Target, a DUF1828 domain-containing protein from Companilactobacillus (possibly a single domain of it): MSIYNLEKYGLNSFKVSTNAVDEINDGLIFYISKDWSKITDDGYMFNELELMSKKLSVKKRIELCRIFSHFYFCDFDEKTEEIYKKLSPELNLDDVVMSMIQTCTAISTIINYERIGKSND

Starting binder, an antibody Fv with heavy and light variable domains: VH: QVQLLESGGKLVKPGGSLRLSCAASGFTFSDSEMIWIRQAPGKGLEWISYIPPNGAATIYADSLMGRFTISRDNAKNSLYLQMNSLRTEDTAVYYCAREELVELGGGDGAYVYDHWGQGTLVTVSS VL: DIVMTQSPLSLPVTPGEPASISCRSSQSLLDNDGKIYLEWYLQKPGQSPQLLIYLASNRFSGVPDRFSGSGSGTDFTLKISRVEAEDAGVYYCMQDKQFPLTFGGGTKVEIK

Folding the sequences together gives this model.
Amino acid sequence: MSIYNLEKYGLNSFKVSTNAVDEINDGLIFYISKDWSKITDDGYMFNELELMSKKLSVKKRIELCRIFSHFYFCDFDEKTEEIYKKLSPELNLDDVVMSMIQTCTAISTIINYERIGKSND
Amino acid sequence: QVQLLESGGKLVKPGGSLRLSCAASGFTFSDSEMIWIRQAPGKGLEWISYIPPNGAATIYADSLMGRFTISRDNAKNSLYLQMNSLRTEDTAVYYCAREELVELGGGDGAYVYDHWGQGTLVTVSS
Amino acid sequence: DIVMTQSPLSLPVTPGEPASISCRSSQSLLDNDGKIYLEWYLQKPGQSPQLLIYLASNRFSGVPDRFSGSGSGTDFTLKISRVEAEDAGVYYCMQDKQFPLTFGGGTKVEIK
């Protein structure tokens, strides 16, 4: 049994629906680009950080995304605000999706930690 | 004219290895997604593997348990299937197929598997 | 995985008569783009499969108009309005909505 589904999305894109959840219990979803060059969260986690971590500066949010992306073998594009992983012939999709899940769940944990600290009142 | 020709099928003992090839002509191979499908004698069709045009992020049927590897060489217009740890249940005719865009007008379309090769028989038996 | 179920398993047909083949999916094949990712294939004796119908109802290039596909959601039908001897073979439905790609078990059309 697979922990994600891959389905067509539009004419030249794929949608990756995972069983992993973010800080609000929504399933993590990724997209594979038209040219099969990358898998991306389409800016989702950076936007969640912006909405949920109002005390973090833009520079700190960028640094957070960059650090966790690199730790789990992904990348972060500051211009597009995407967490992504380049696709290559050496990688199969299962490993690629796992790296994306690990990155995004690590970031979700930090968001949840900040929410717990704020909700104690 | 689009042509796909599989080769390399032969008799192999259980536990052996075999590499299949699929030679492509008559289209831009480097732009096409490719799949392998197999058909055991007297049985139905089973999808095995998928490879995008650039060869990245290959996908496999779970039943293969990591024993098979799809690859492509776009300079040679060739698709490959490396099969390891072969079992008797891997006995089948193996087909390659290409994915192609069929236009529906108005900028709309659908990707379909419009051309299949003739198949190559792999027999795994003691 | 999306399970594809075909019926009947075998369909003997008299030349000139209509034929109807059913395919059912365990999940909807309708995607948010409004398309139904269901294909029909014919495998003639000794040949590789050939595409007949895509997106549930579109005839592929060169397919005679006696072939028609219909259905939505999870239930699909392939119809041959007047079966000819050359239509003999095994018909497969396939879903191309999500991986793994899955085929129906096949319907063998025999000309009596």

The site comprises a strand region near the target's N-terminus, including Leu6, Glu7, Lys8 and Phe14, a loop bearing Lys34, Asp35 and Trp36, and a stretch from Leu87 to Leu93. At the start, heavy CDR-H2 lies against Trp36 and that last stretch, while CDR-H3 and the light chain meet the N-terminal region. Residues are numbered sequentially along each chain, not by an antibody convention, and binder residues are marked heavy or light. All structures and outcomes here come from computation, and none from measurement.

## Trial 1: heavy E100G

Heavy Glu100, in CDR-H3, has no steady contact with the target. Owing to E100G, the complex is predicted to weaken, and the starting design remains the running best. The variant has no reliable pose, so contacts cannot explain the loss. Glycine adds backbone freedom and may loosen a loop that needs a defined shape.

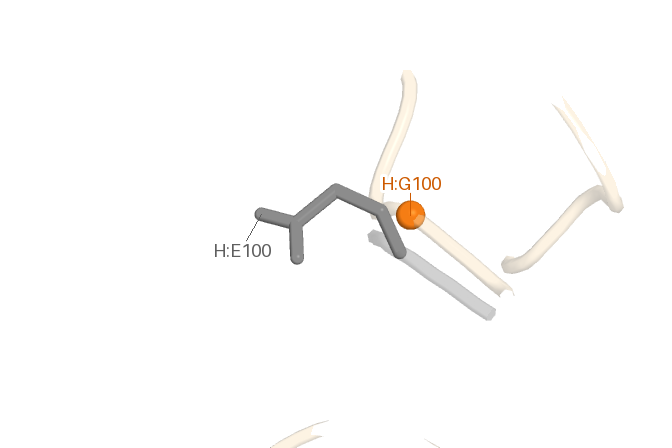
Heavy E100G, with the old side chain in gray and the new in orange; target residues, blue in the close-ups, are too distant to be drawn here. These views use one predicted model apiece and draw its polar contacts as dashes; the description keeps to bonds found in a majority of the models.

## Trial 2: heavy L101P

The adjacent heavy Leu101 only grazes target Leu11. If L101P is tested, it should come out far behind the running best, and it is not kept. No dependable pose emerges. So marginal a contact is unlikely to account for the drop; more plausibly, proline, which restricts the backbone and lacks an amide hydrogen, distorts CDR-H3.

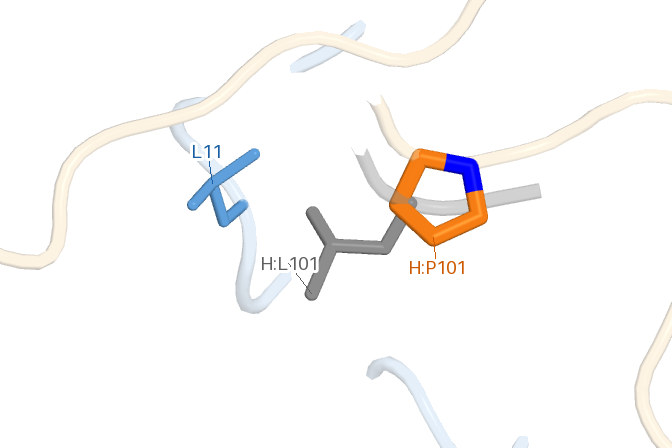
Heavy L101P, shown with target Leu11.

## Trial 3: heavy Y111T/light F99Y

Heavy Tyr111, in CDR-H3, rests on target Leu11 and hydrogen-bonds to Asn12. Light Phe99, in CDR-L3, pairs its backbone with that of target Leu6 and packs against Leu6 and Phe14. Y111T/F99Y may render the binder much less potent at binding the target, according to the prediction, and the pair is discarded. The complex cannot be placed with confidence. Threonine lacks the reach of the tyrosine ring, and the hydroxyl added at light 99 may sit poorly among nonpolar groups, but the trial does not separate these effects.

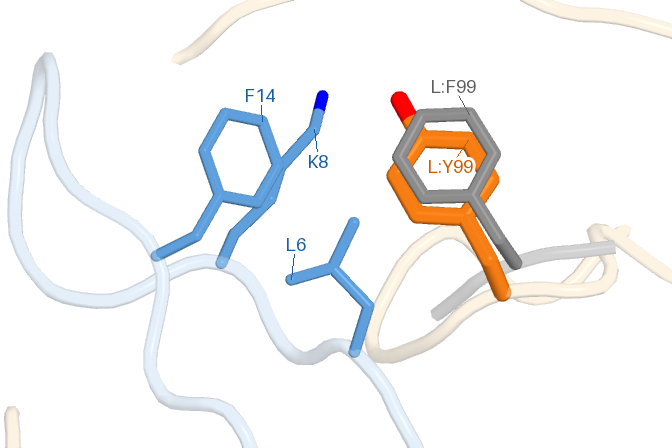
Light F99Y, shown with target Leu6, Lys8 and Phe14.

## Trial 4: light Y37D

Light Tyr37, in CDR-L1, packs against target Lys8. The predicted outcome of Y37D for engagement of the target is an improvement, and this design becomes the running best.

The aspartate makes only glancing contact with Lys8, but its surroundings shift. Light Asn32 now packs on target Tyr9 and hydrogen-bonds to the backbone of Gly10, and light Asp31 leaves its unfavorable position near target Glu7. Heavy Glu99, meanwhile, loses its salt bridge to Lys8. Removing the ring probably lets CDR-L1 settle better, and a negative charge near the lysine may also help.

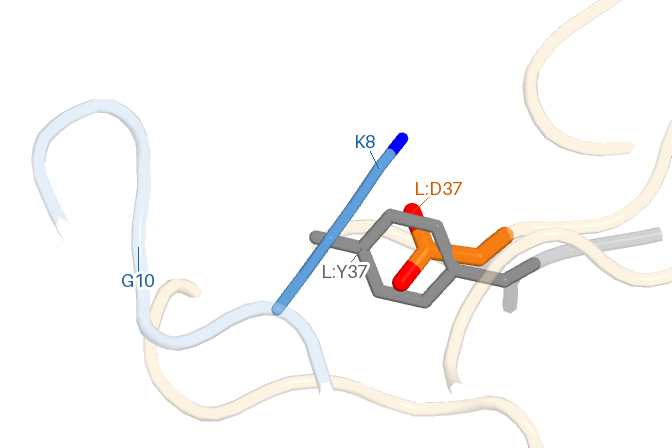
Light Y37D, shown with target Lys8 and Gly10.

## Trial 5: heavy A57S

Heavy Ala57, in CDR-H2, lies against target Trp36 and Leu93. Owing to A57S, the modelled complex weakens, so alanine stays. Serine touches the same residues, and the contacts alone do not explain the result. A likely cost is the partial burial of a hydroxyl against a nonpolar surface that offers little to replace its water.

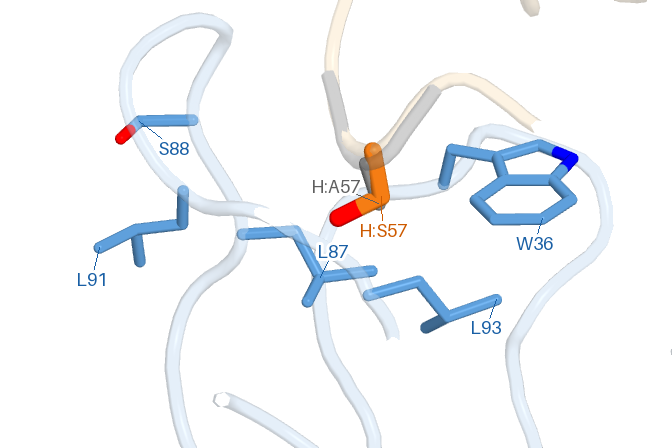
Heavy A57S, shown with target Trp36, Leu87, Ser88, Leu91 and Leu93.

## Trial 6: light K97N

Light Lys97, in CDR-L3, forms a main-chain hydrogen bond with the backbone of target Lys8. If K97N is tested, it is expected to come out about level with the running best, which therefore keeps its lysine. Asparagine preserves the bond. Because the interaction belongs to the backbone, the side chain appears to matter little in this setting.

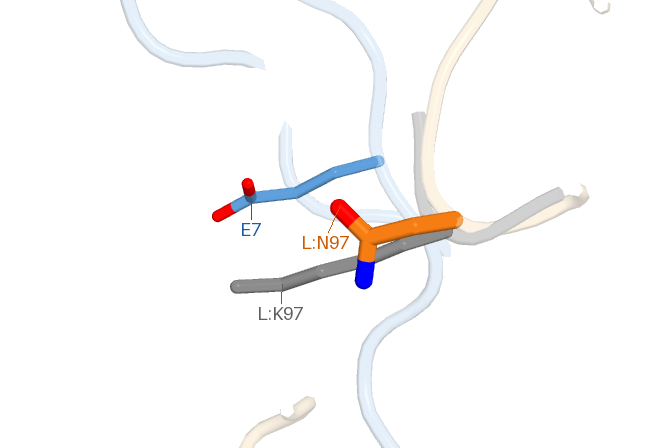
Light K97N, shown with target Glu7.

## Trial 7: heavy P52M

Heavy Pro52, in CDR-H2, packs against target Trp36. P52M may leave the binder less potent than the running best in predicted binding, and it is set aside. Methionine still meets Trp36, and new contacts join heavy Ala56 to target Pro89 and light Asp31 to the backbone of Gly10. However, heavy Asn54 loses its hydrogen bond to the backbone of target Asp35. Proline may be holding the loop in a shape that a flexible side chain cannot maintain.

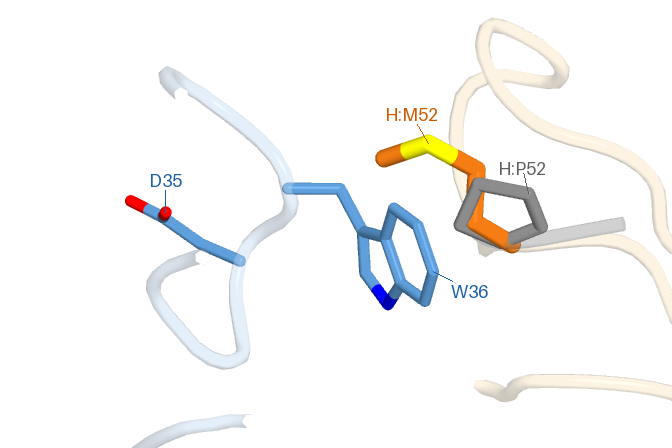
Heavy P52M, shown with target Asp35 and Trp36.

## Trial 8: heavy E33D

In the running best, heavy Glu33 of CDR-H1 forms a salt bridge with target Lys34. For engagement of the target, the computed outcome of E33D is a gain, and the substitution is carried forward alongside light Y37D.

Aspartate keeps the salt bridge with a side chain one methylene shorter. Elsewhere, light Asp31 gains a hydrogen bond to the backbone of target Gly10, and light Lys97 a salt bridge to Glu7. The shorter acid may hold Lys34 with less conformational cost, or allow the whole Fv to seat slightly differently.

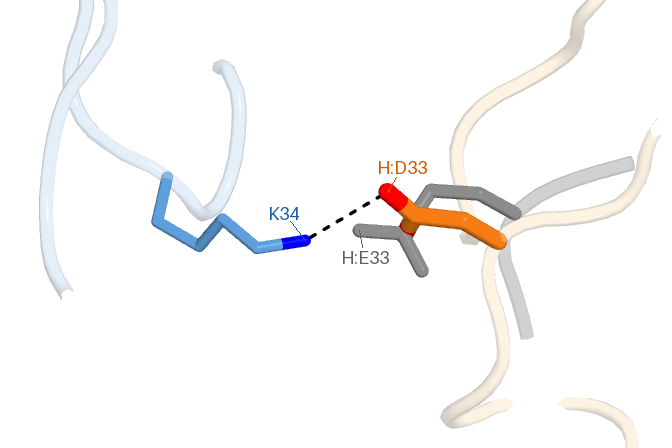
Heavy E33D, shown with target Lys34.

## Trial 9: heavy P52V

Heavy Pro52, still against target Trp36, is now exchanged for a residue of similar size. Owing to P52V, the complex is predicted to weaken greatly, and the running best is unchanged.

Valine retains contact with Trp36, but heavy Asn54 loses its hydrogen bonding to the backbone of Asp35 and Trp36, and heavy Ala56 leaves target Leu87. New packing of heavy Ala56 on Pro89, heavy Ile59 on Trp36 and light Asp31 on Lys8 does not compensate. As with methionine, the loop seems to slip without proline, and branching close to the backbone may aggravate this.

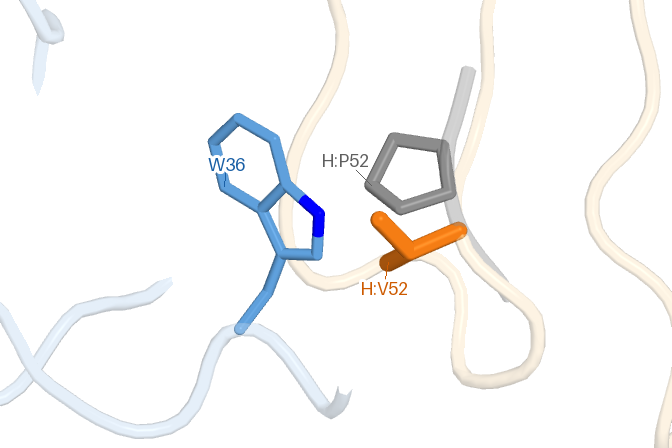
Heavy P52V, shown with target Trp36.

## Trial 10: light D31K/L101F

Light Asp31, in CDR-L1, hydrogen-bonds to the backbone of target Gly10, whereas light Leu101, in CDR-L3, makes no lasting target contact. If D31K/L101F is tested, it should come out ahead of the running best, and the pair is adopted on that prediction.

Light Lys31 packs against target Lys8, presumably through its aliphatic portion since their charges are alike, and light Phe101 just brushes the same residue. Light Asp96 gains a backbone hydrogen bond to Lys8, while heavy Tyr111 loses one, and the salt bridge from light Lys97 to Glu7 disappears. The benefit may come from a snugger enclosure of Lys8, although neither substitution can be credited alone.

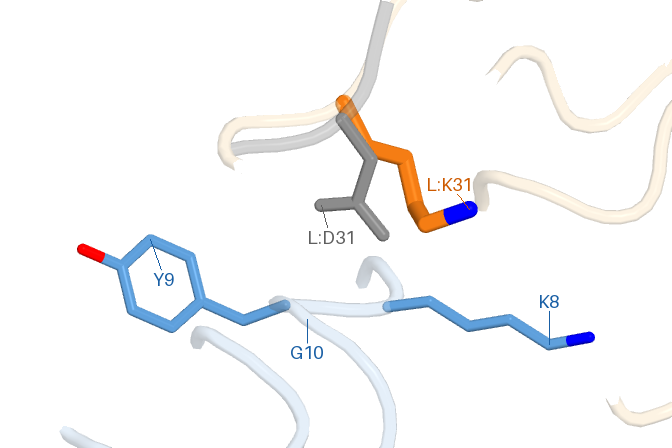
Light D31K, shown with target Lys8, Tyr9 and Gly10.

## Trial 11: heavy E103D

Heavy Glu103 lies in CDR-H3 without consistently touching the target. E103D may leave the binder about as potent as the running best in modelled binding, and it is not taken up. Aspartate likewise finds no steady partner. Shortening an acid probably matters little when it has no target residue to reach.

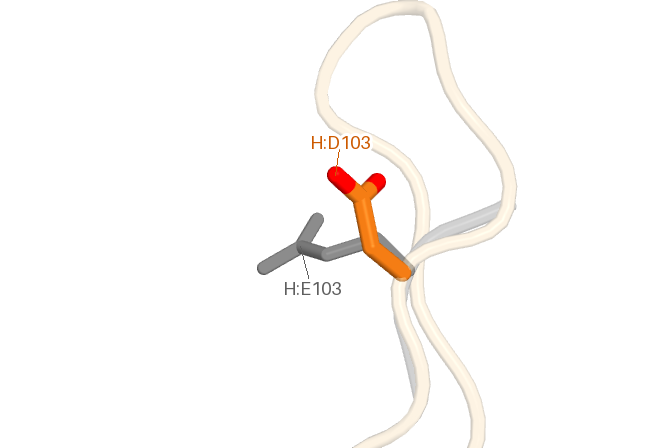
Heavy E103D, with no target residue near enough to be drawn.

## Trial 12: light F99S

Light Phe99 still bonds backbone to backbone with target Leu6 and lays its ring against Leu6 and Phe14. The expected outcome of F99S for engagement of the target is a large loss, so phenylalanine is retained.

Serine preserves the main-chain bond and adds a hydrogen bond to the Leu6 backbone, but the nonpolar packing is gone. This suggests that covering Leu6 and Phe14 is worth much more than the added polar contact. The result is compatible with trial 3, though it does not show that tyrosine was responsible there.

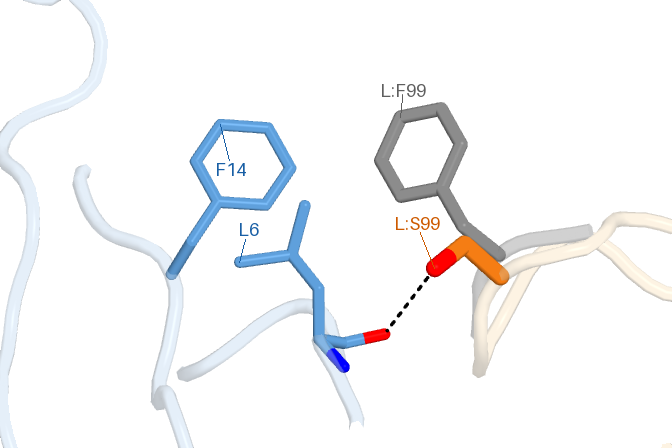
Light F99S, shown with target Leu6 and Phe14.

## Trial 13: heavy Y50T

Heavy Tyr50, in CDR-H2, both packs against and hydrogen-bonds to target Trp36. Owing to Y50T, the computed complex weakens, and the running best stands. Threonine makes no steady contact, and a restored salt bridge between light Lys97 and target Glu7 does not offset this. Although threonine keeps a hydroxyl, it is probably too short to reach the tryptophan.

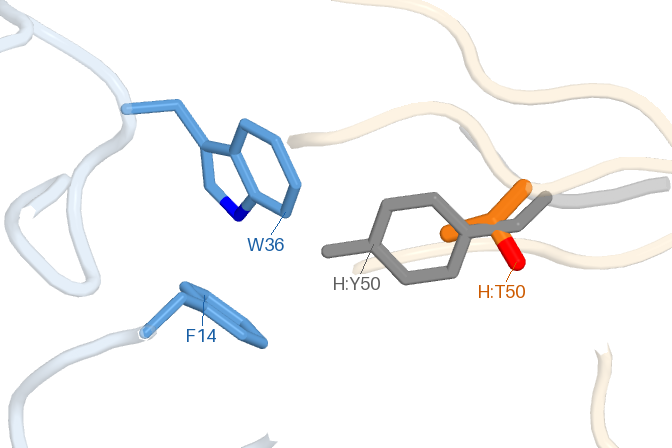
Heavy Y50T, shown with target Phe14 and Trp36.

## Trial 14: heavy P52V

Valine again replaces heavy Pro52, which packs on target Trp36, this time with light D31K/L101F present. If P52V is tested in this background, it is predicted to fall far behind the running best, and it is not kept. Valine itself touches Trp36, but heavy Tyr50 loses its packing and hydrogen bond there, and heavy Asn54 no longer bonds to the Trp36 backbone. Every replacement tried for Pro52 thus disturbs Asn54, supporting the inference that proline positions its neighbors.

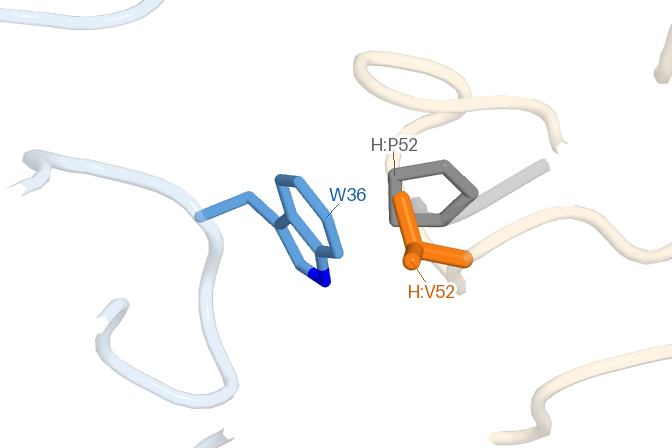
Heavy P52V, shown with target Trp36.

## The resulting design

The best design overall is that of trial 10, carrying heavy E33D and light D31K/Y37D/L101F. Its interface is modelled with confidence, and its predicted binding is far better than that of the starting design.

Final sequence: VH: QVQLLESGGKLVKPGGSLRLSCAASGFTFSDSDMIWIRQAPGKGLEWISYIPPNGAATIYADSLMGRFTISRDNAKNSLYLQMNSLRTEDTAVYYCAREELVELGGGDGAYVYDHWGQGTLVTVSS VL: DIVMTQSPLSLPVTPGEPASISCRSSQSLLKNDGKIDLEWYLQKPGQSPQLLIYLASNRFSGVPDRFSGSGSGTDFTLKISRVEAEDAGVYYCMQDKQFPFTFGGGTKVEIK

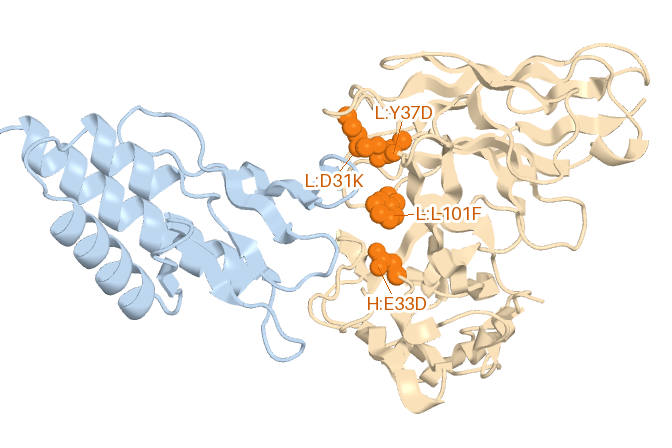
The whole final complex, with the target in pale blue, the binder in pale orange and the side chains that differ from the start as orange spheres.

The predictions favor a binder that holds both the Trp36 loop and the N-terminal strand. Around target Trp36, they favor a long aromatic side chain with a hydroxyl at heavy 50, proline at heavy 52 and nonpolar alanine at heavy 57, with heavy Asn54 placed to bond to the target backbone. Target Lys34 is best met by a short acid at heavy 33.

Along the strand, they favor a hydrophobic ring at light 99 to cover Leu6 and Phe14, together with backbone pairing by CDR-L3. In the final model, target Lys8 forms salt bridges with light Asp96 and heavy Glu99. Near it, aspartate is preferred to tyrosine at light 37, and light Lys31 and Phe101 are favored as a pair. Light 97 tolerates asparagine, and heavy 103 either acid.

The changes to avoid, on these predictions, are small polar residues at the nonpolar contacts, replacement of heavy Pro52, and glycine at heavy 100 or proline at heavy 101, where a side chain with little target contact may still sustain the shape of its loop.